Varying a nanobody against ribosomal protein uL18

The target is bacterial uL18, a protein of the large ribosomal subunit. The site covers several beta strands and their adjoining loops and helices, mixing hydrophobic, polar and charged side chains.

Target sequence: MKNKKLLKKELRKKRIRSKIQGSDKKPRLSVYRSSKHIYAQVINDSKSETLVSVNDREVKDEKKRSKMEIALESGKIIAQKAIKQKIHEVVFDRNGNKYHGRVKALAEGAREGGLKF

Starting nanobody (VHH) sequence: QVKLEESGGGSVQAGGSLRLSCAASGHTFIILLGGWFRQVPGKEREGVARIKISSGYTWYADSVRDRFTISQDNAKNTVYLQMNSLKLEDTAIYYCTLLVIIIDEGFKPIFVWGQGTQVTVSS

In silico complex, binder last:
Amino acid sequence: MKNKKLLKKELRKKRIRSKIQGSDKKPRLSVYRSSKHIYAQVINDSKSETLVSVNDREVKDEKKRSKMEIALESGKIIAQKAIKQKIHEVVFDRNGNKYHGRVKALAEGAREGGLKF
Amino acid sequence: QVKLEESGGGSVQAGGSLRLSCAASGHTFIILLGGWFRQVPGKEREGVARIKISSGYTWYADSVRDRFTISQDNAKNTVYLQMNSLKLEDTAIYYCTLLVIIIDEGFKPIFVWGQGTQVTVSS
């Protein structure tokens, strides 16, 4: 027997998290994570345009960094690319992932690299 | 490469309905976001509807809210735009766009665009 109230609460949480939209003025920093890789991009949703992006293979490190360290550095890189394009402020979109682990590390790297969100 | 094939456009009287389809084919890919834009010649292209594939969250332009519905069929890699209660002002070229990740090409997300399909609404 389904708990209608609990189901309704879960759907509401999904709607709140998924309402994040970027614009010309404040684009969206979107993070996609797989089991092995992490990617991010800054998107203008109004134009369906990727402004800058990063994938974890851009972290040129032969010292076998952890996945967390690679995510942190990826965040710094995309922040640097964004600032070069005069983008200083974004809305962060974790695409349904929890704000934890590699997703959190990327966000923290982006903040350290100068992005405000 | 991922190719988009749009269909379902054409002419219809005001008050009528059309359903646009946008089917993606090509290399193995994941669709993250689907969207429809429209453009009247001589004007800027404007967003009509968007859907986040993973969550089902939708967005609509105010001019089409409650008349248009965007939806998806993941098994067919297809995004739809159901257009009801069509008005003369809805006449435009409609473009599909998808944000995809091409699995065999480094997992970089890219926007792919369709060629456009004409929708003409007459009185």

All structures and binding effects here are computed, not measured. Residues are numbered sequentially along each chain, not by an antibody scheme. Each variant is built on the best design so far, called the baseline, and substitutions always refer to the binder, whose binding loops are CDR1, CDR2 and CDR3.

Carrying F107V+K108G, the nanobody is predicted to bind much like the starting design. In CDR3, Phe107 rests against target Tyr39, whereas valine finds no lasting partner. Lys108 only brushes target Ser53, and glycine is just as loosely placed near target Tyr39 and Asn55. Neither original side chain seems essential, and the start remains the baseline.

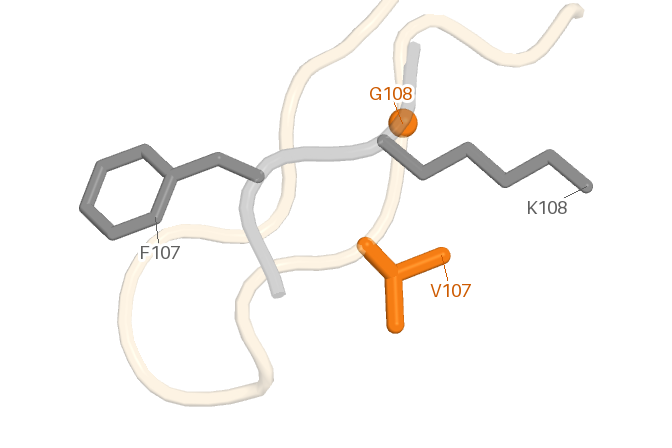
F107V+K108G with the old binder overlaid on the new pose, old side chains gray and new ones orange; target residues, otherwise blue, are too distant to appear. In every panel, a dashed line is a polar contact in that particular model; the text goes by what most predictions agree on, which may be fewer bonds.

Next to the baseline, the Y57K+F111N variant binds far worse in the prediction. Tyr57 in CDR2 lies against target Ser18 and Lys19, while Phe111 in CDR3 covers target Ile43, Ser48 and Glu49. With both rings replaced by polar groups, no reliable binding arrangement emerges, perhaps because too much packing is lost.

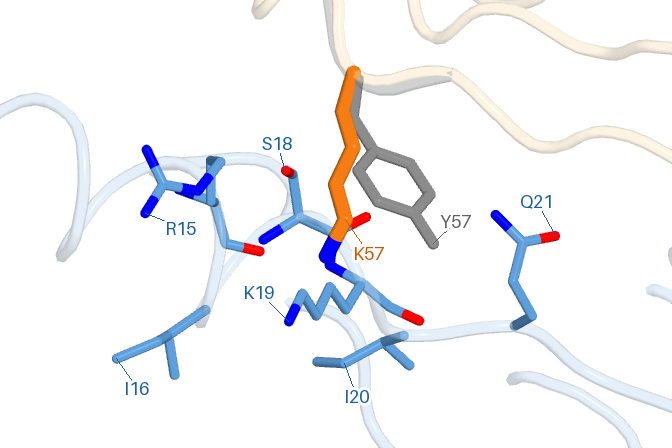
Y57K overlaid on the earlier pose, near target Ser18, Lys19 and Ile20.

Given K52Y+P109N, the variant is expected to fall far short of the baseline. Lys52 in CDR2 forms a salt bridge with target Asp93 and hydrogen-bonds to the target's Ile20 backbone, though it sits near the like charge of target Arg28. Pro109 in CDR3 leans on target Gln41. The variant cannot be placed with confidence, and neither substitution can be blamed alone.

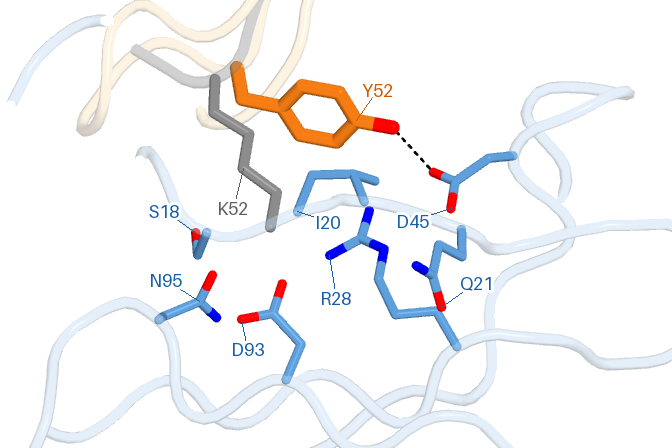
K52Y among target Ile20, Arg28, Asp45 and Asp93.

With G106Y+F111S, the nanobody is predicted to be a far weaker binder than the baseline. Gly106 in CDR3 hydrogen-bonds through its backbone to target Tyr39. Tyrosine may crowd that spot, and serine offers target Ile43 little of Phe111's nonpolar surface, but the new complex is too uncertain to confirm either idea.

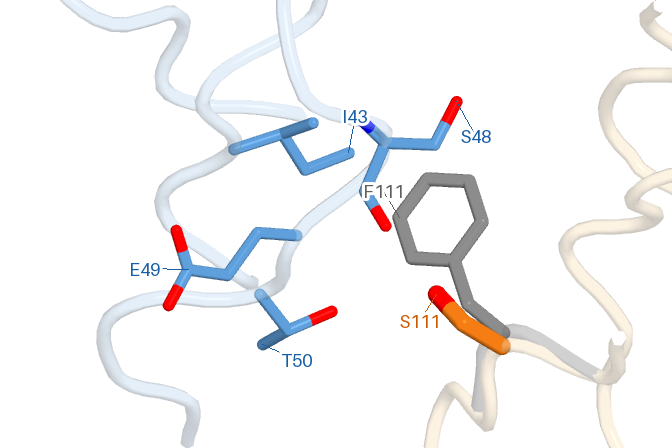
F111S overlaid on the earlier pose, beside target Ile43, Ser48 and Glu49.

Compared with the baseline, S55Y+T97V+F111M gives far worse computed binding. Ser55 in CDR2 and Thr97 in CDR3 merely graze target Ser18 and Ser48, respectively, so Phe111 is the only close contact replaced. Flexible methionine may be a poor stand-in for a flat ring, although no dependable pose is available to check.

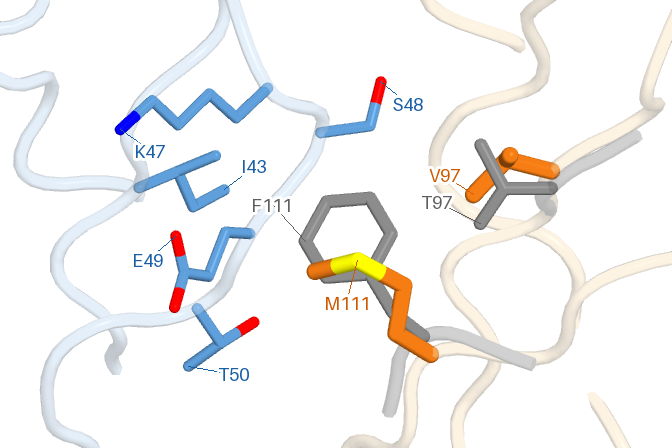
F111M and T97V near target Ile43, Lys47 and Ser48.

Given Y57V+F111G, binding is expected to fall well below the baseline. Valine shortens the side chain facing target Ser18 and Lys19, and glycine removes the one covering target Ile43. The binder's position is again unresolved, which fits a need for at least one of these rings.

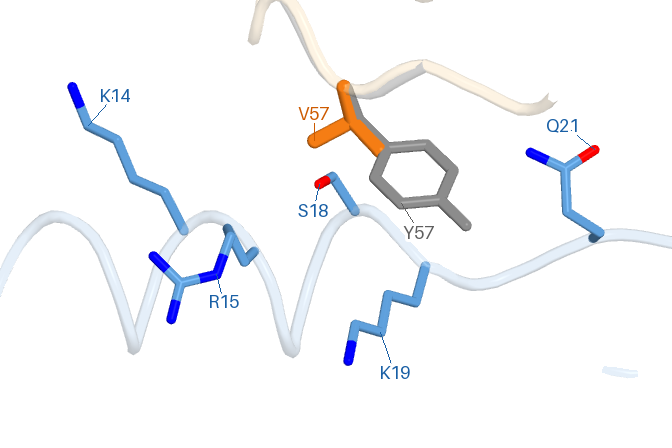
Y57V overlaid on the earlier pose, near target Ser18, Lys19 and Gln21.

Carrying L33Q+G106D+F107V, the nanobody is predicted to be a stronger binder than the baseline. Leu33 in CDR1 hardly engages target Arg28 and Asp45, but glutamine, whose amide both donates and accepts, hydrogen-bonds to each. Asp106 trades glycine's backbone bond to target Tyr39 for a salt bridge with target Arg57. Val107 gives up the packing on target Tyr39, while binder Trp59 settles against target Gln21. The new polar pairings plausibly drive the gain, though none is tested alone. This variant becomes the baseline.

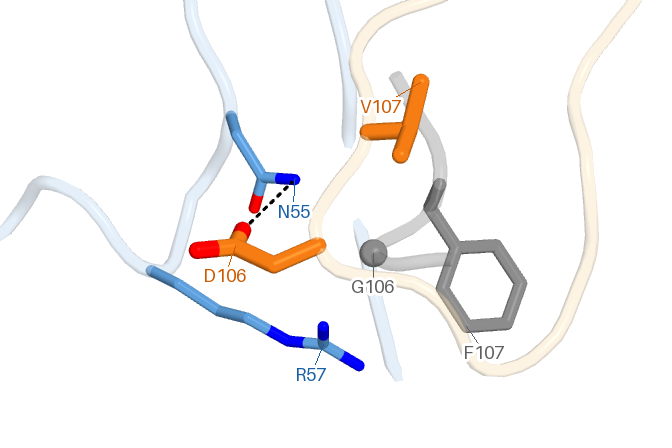
F107V and G106D near target Asn55 and Arg57, with the old binder overlaid on the new pose.

Next to this new baseline, the T97I+P109V variant is modelled to bind worse. Ile97 stays as marginal to target Ser48 as threonine. Val109 keeps proline's contact with target Gln41 but loses target Tyr39, which binder Val107 now meets. Proline's rigid ring may help shape CDR3.

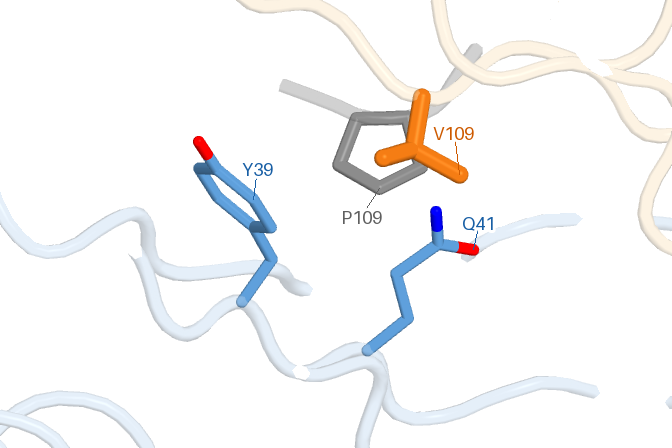
P109V beside target Tyr39 and Gln41.

Given Y57K+L99Y, the variant is expected to fall short of the baseline. Tyr57, which now lies on target Arg17, gives way to a lysine that only skims the surface. In CDR3, Tyr99 retains leucine's packing on target Gln41, adds a hydrogen bond to it and reaches target Ile43. The binder shifts and picks up other CDR3 contacts, so added contacts evidently need not mean a better design.

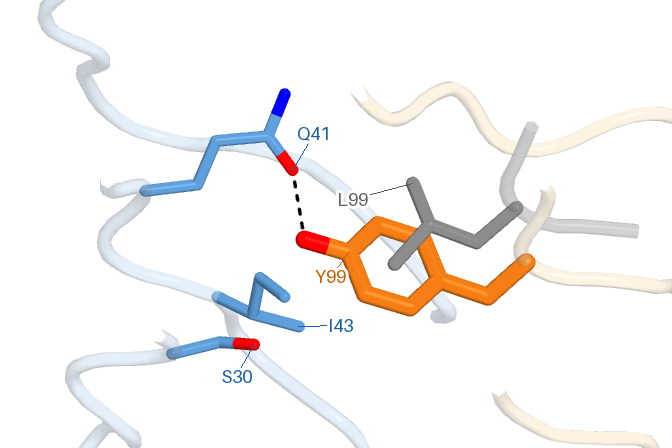
L99Y near target Ser30, Gln41 and Ile43.

With R50H+Y57L, the nanobody is predicted to be weaker than the baseline. Arg50 in CDR2 lies along target Asp45 and hydrogen-bonds to its backbone, a reach that histidine apparently lacks. Leu57 meets target Ile20 in place of Arg17. Either change could account for the decline.

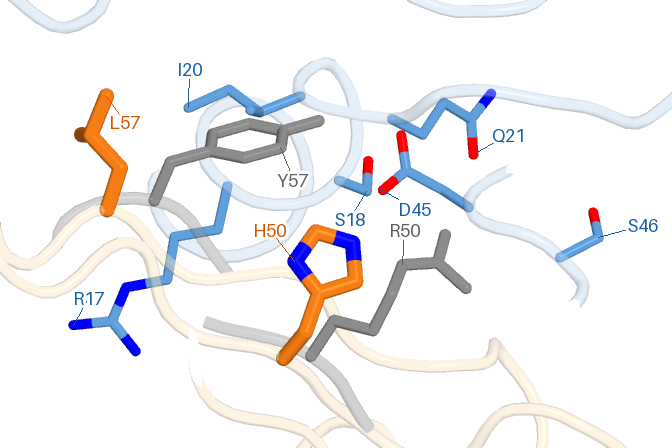
R50H+Y57L near target Arg17, Ile20 and Asp45.

Against the baseline, the L99I+P109V+F111H variant is computed to bind far worse. The original CDR3 residues cover a stretch including target Tyr39, Gln41 and Ile43. Changing them together leaves no trustworthy pose, possibly because the loop no longer fits that strand.

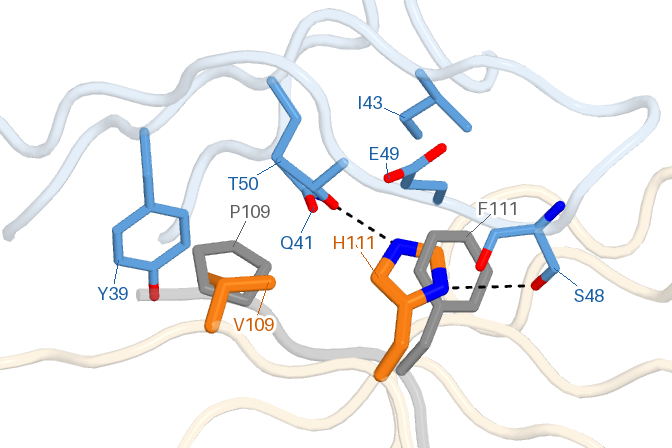
F111H and P109V along target Tyr39, Gln41 and Ile43.

Given Y57M+K108H, the variant is expected to roughly equal the baseline. Met57 exchanges target Arg17 for Ile16 and Ile20, and His108 packs against target Tyr39 and Ser53, where lysine contributes little. However, the binder shifts, and its Leu99 and Pro109 lose their packing on target Gln41. Gains and losses seem to cancel, and the baseline stays.

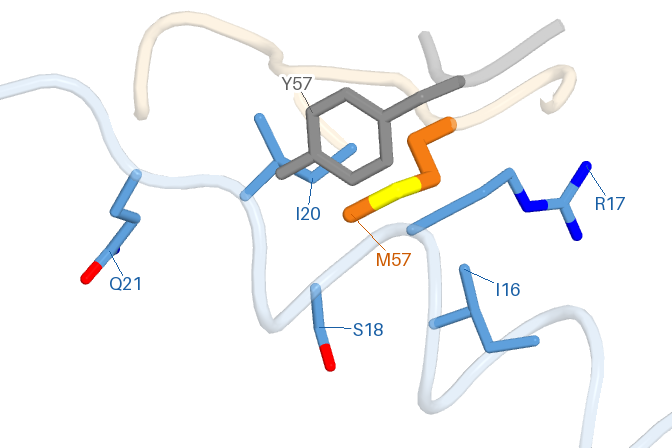
Y57M near target Ile16, Arg17 and Ile20.

Carrying V107Y+F111H, the nanobody is predicted to bind more weakly than the baseline. Tyr107 restores packing on target Tyr39. His111 hydrogen-bonds to target Ser48 and Thr50 but loses phenylalanine's contact with target Ile43. Polar groups must shed water to form such bonds, which may make them poor compensation for hydrophobic packing.

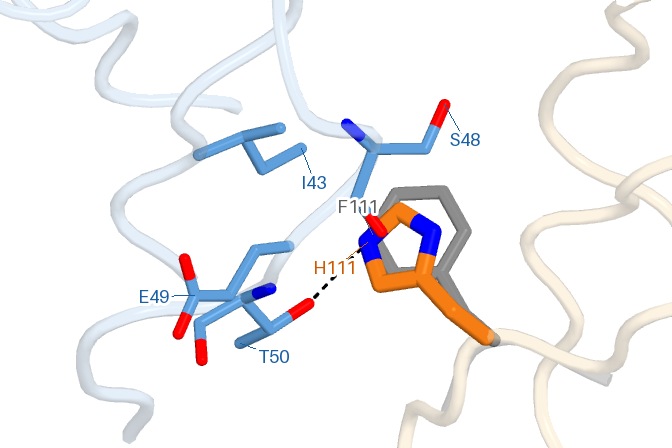
F111H beside target Ile43, Ser48 and Thr50.

Next to the baseline, L32F+F111L gives far worse modelled binding. Leu32 in CDR1 sits against target Tyr32, where phenylalanine may be too bulky, while Leu111 lacks the flat face that covers target Ile43. Without a credible structure, both explanations remain tentative.

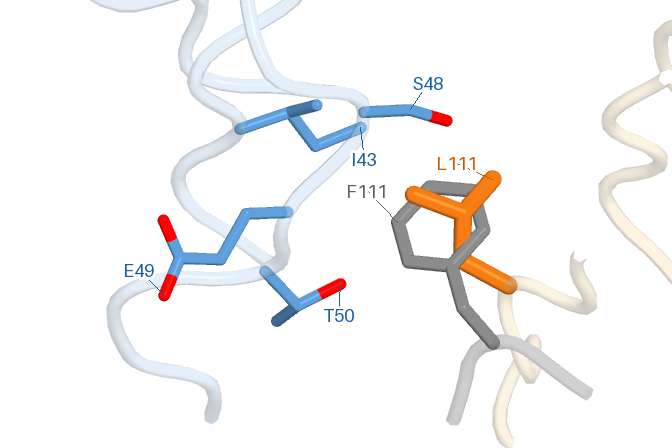
F111L beside target Ile43, Ser48 and Glu49.

Given K52Y+T58N, the variant is expected to surpass the baseline. Tyr52 gives up the salt bridge to target Asp93 but removes the positive charge beside target Arg28. It packs against that arginine and target Asp45, hydrogen-bonding to the latter. Nearby, binder Ser54 and Tyr57 gain contact with target Asn95 and Ile20, respectively. Asn58 loses threonine's faint touch on target Gln21, so tyrosine looks the likelier contributor, and its earlier poor showing may reflect P109N or the different background. Both substitutions enter the baseline.

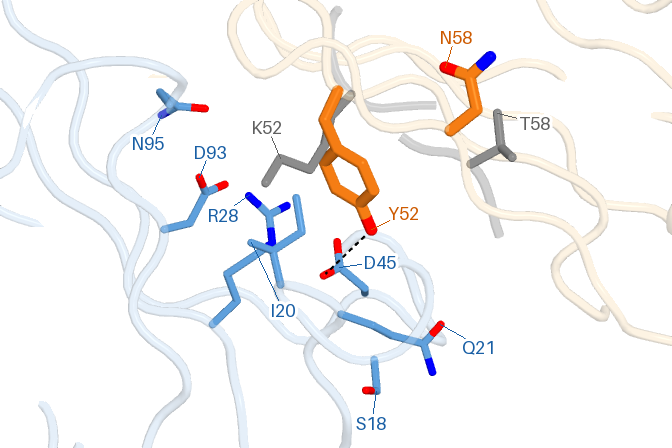
K52Y+T58N near target Gln21, Arg28, Asp45 and Asp93.

With L99S+F111Y, the nanobody is predicted to be far weaker than this baseline. Leu99 by now only grazes target Gln41 and Ile43, and serine hydrogen-bonds to that glutamine. Tyr111 keeps phenylalanine's partners. Binder Tyr57 loses a hydrogen bond to the target's Arg17 backbone, but the contacts do not readily explain so large a drop.

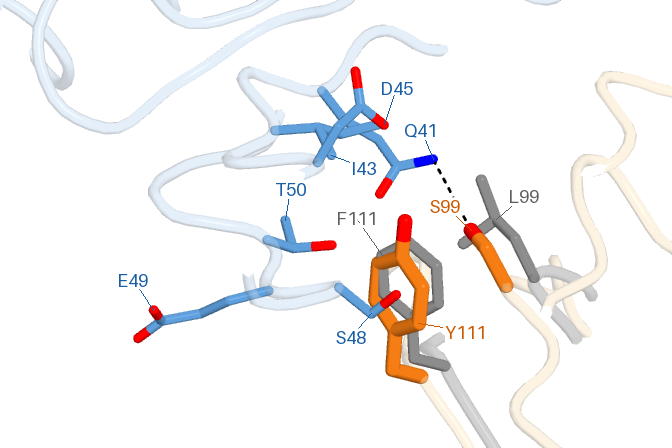
L99S+F111Y near target Gln41, Ile43 and Ser48.

Compared with the baseline, the I30N+K108G variant is computed to bind better. Ile30 in CDR1 scarcely reaches target Tyr32, asparagine has no stable partner, and position 108 remains peripheral. The gains lie elsewhere: binder Thr97 meets target Ser48, the Asp106 backbone bonds to target Asn55, and Pro109 trades packing on target Gln41 for target Tyr32. Glycine may let CDR3 settle differently in this background, although it brought no gain alongside F107V earlier. This variant becomes the baseline.

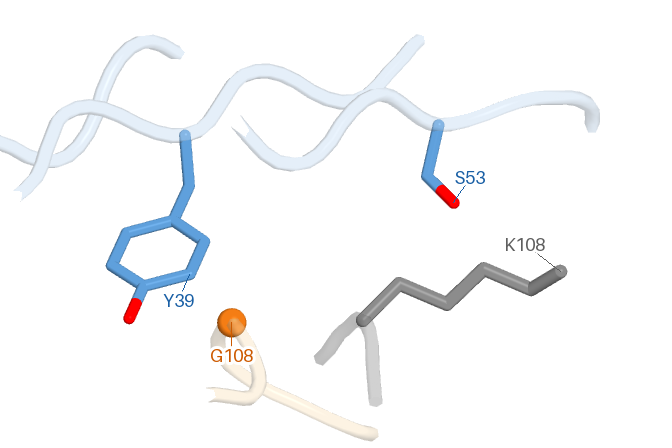
K108G near target Tyr39 and Ser53.

Given L32F+Y52W+L99V, the variant is expected to fall far short of the baseline. Phe32 adds bulk facing target Tyr32, Trp52 puts a larger ring without tyrosine's hydroxyl by target Arg28 and Asp45, and Val99 shortens a marginal side chain. Crowding is plausible, but no convincing pose emerges to show it.

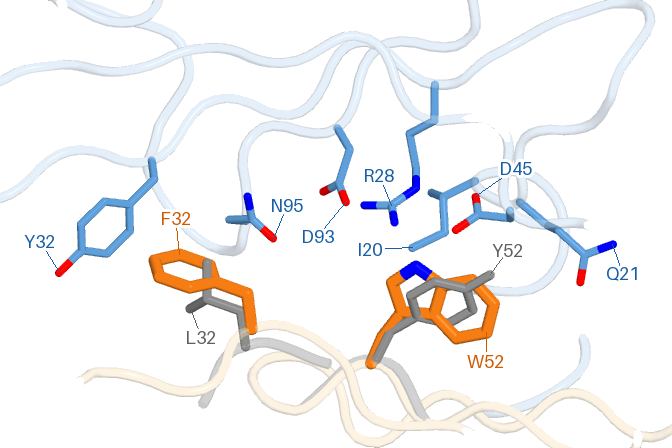
Y52W and L32F overlaid on the earlier pose, near target Arg28, Tyr32 and Asp45.

Carrying Y52V+G108K, the nanobody is predicted to be a far weaker binder than the baseline. Val52 loses tyrosine's hold on target Arg28 and Asp45, and binder Arg50 loses its bond to the Asp45 backbone and approaches the like charge of target Arg28. Lys108 only brushes target Tyr39, while the binder's recently gained Thr97 packing and Asp106 backbone bond disappear. Both loops seem to suffer, and the baseline stands.

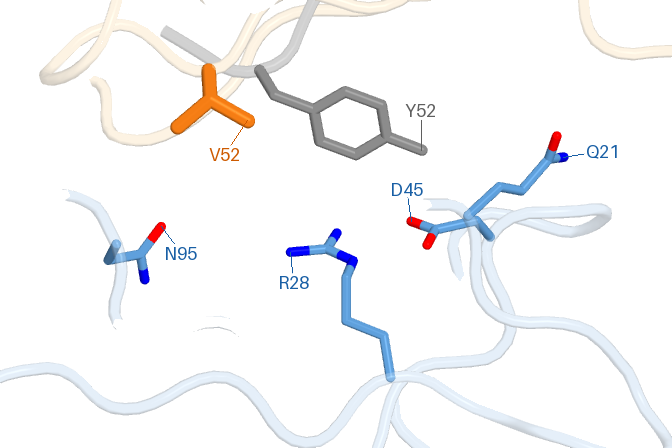
Y52V near target Arg28, Asp45 and Asn95.

The best design overall carries I30N+L33Q+K52Y+T58N+G106D+F107V+K108G. It is predicted to bind far better than the start, with a confidently modelled interface.

Final sequence: QVKLEESGGGSVQAGGSLRLSCAASGHTFNILQGGWFRQVPGKEREGVARIYISSGYNWYADSVRDRFTISQDNAKNTVYLQMNSLKLEDTAIYYCTLLVIIIDEDVGPIFVWGQGTQVTVSS

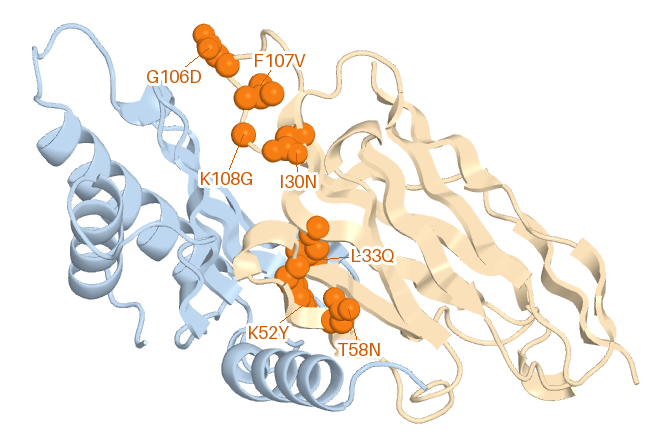
The final complex, with the target pale blue, the binder pale orange and side chains that differ from the start as orange spheres.

For this target, the predictions favor neutral hydrogen-bonding side chains, Gln33 and Tyr52, opposite the charged pair of target Arg28 and Asp45, and an acidic Asp106 opposite target Arg57. They favor a long Arg50 that reaches the target's Asp45 backbone, with aromatic Tyr57 and Trp59 along target Arg17, Ile20 and Gln21. On the strands, they favor Phe111 over target Ile43, Pro109 by target Tyr39, perhaps helped by a flexible Gly108, and aliphatic Leu32 and Ile101 against target Tyr32. Framework Phe37 and Trp113 complete the packing around target Ser48.

The predictions most consistently disfavor replacing binder Phe111, since every variant that does so fares worse, even with another ring. They also disfavor variants that lose Pro109 or Arg50, enlarge Leu32, or put valine or tryptophan at position 52. Because substitutions always come in groups here, each of these preferences is an inference from combined changes.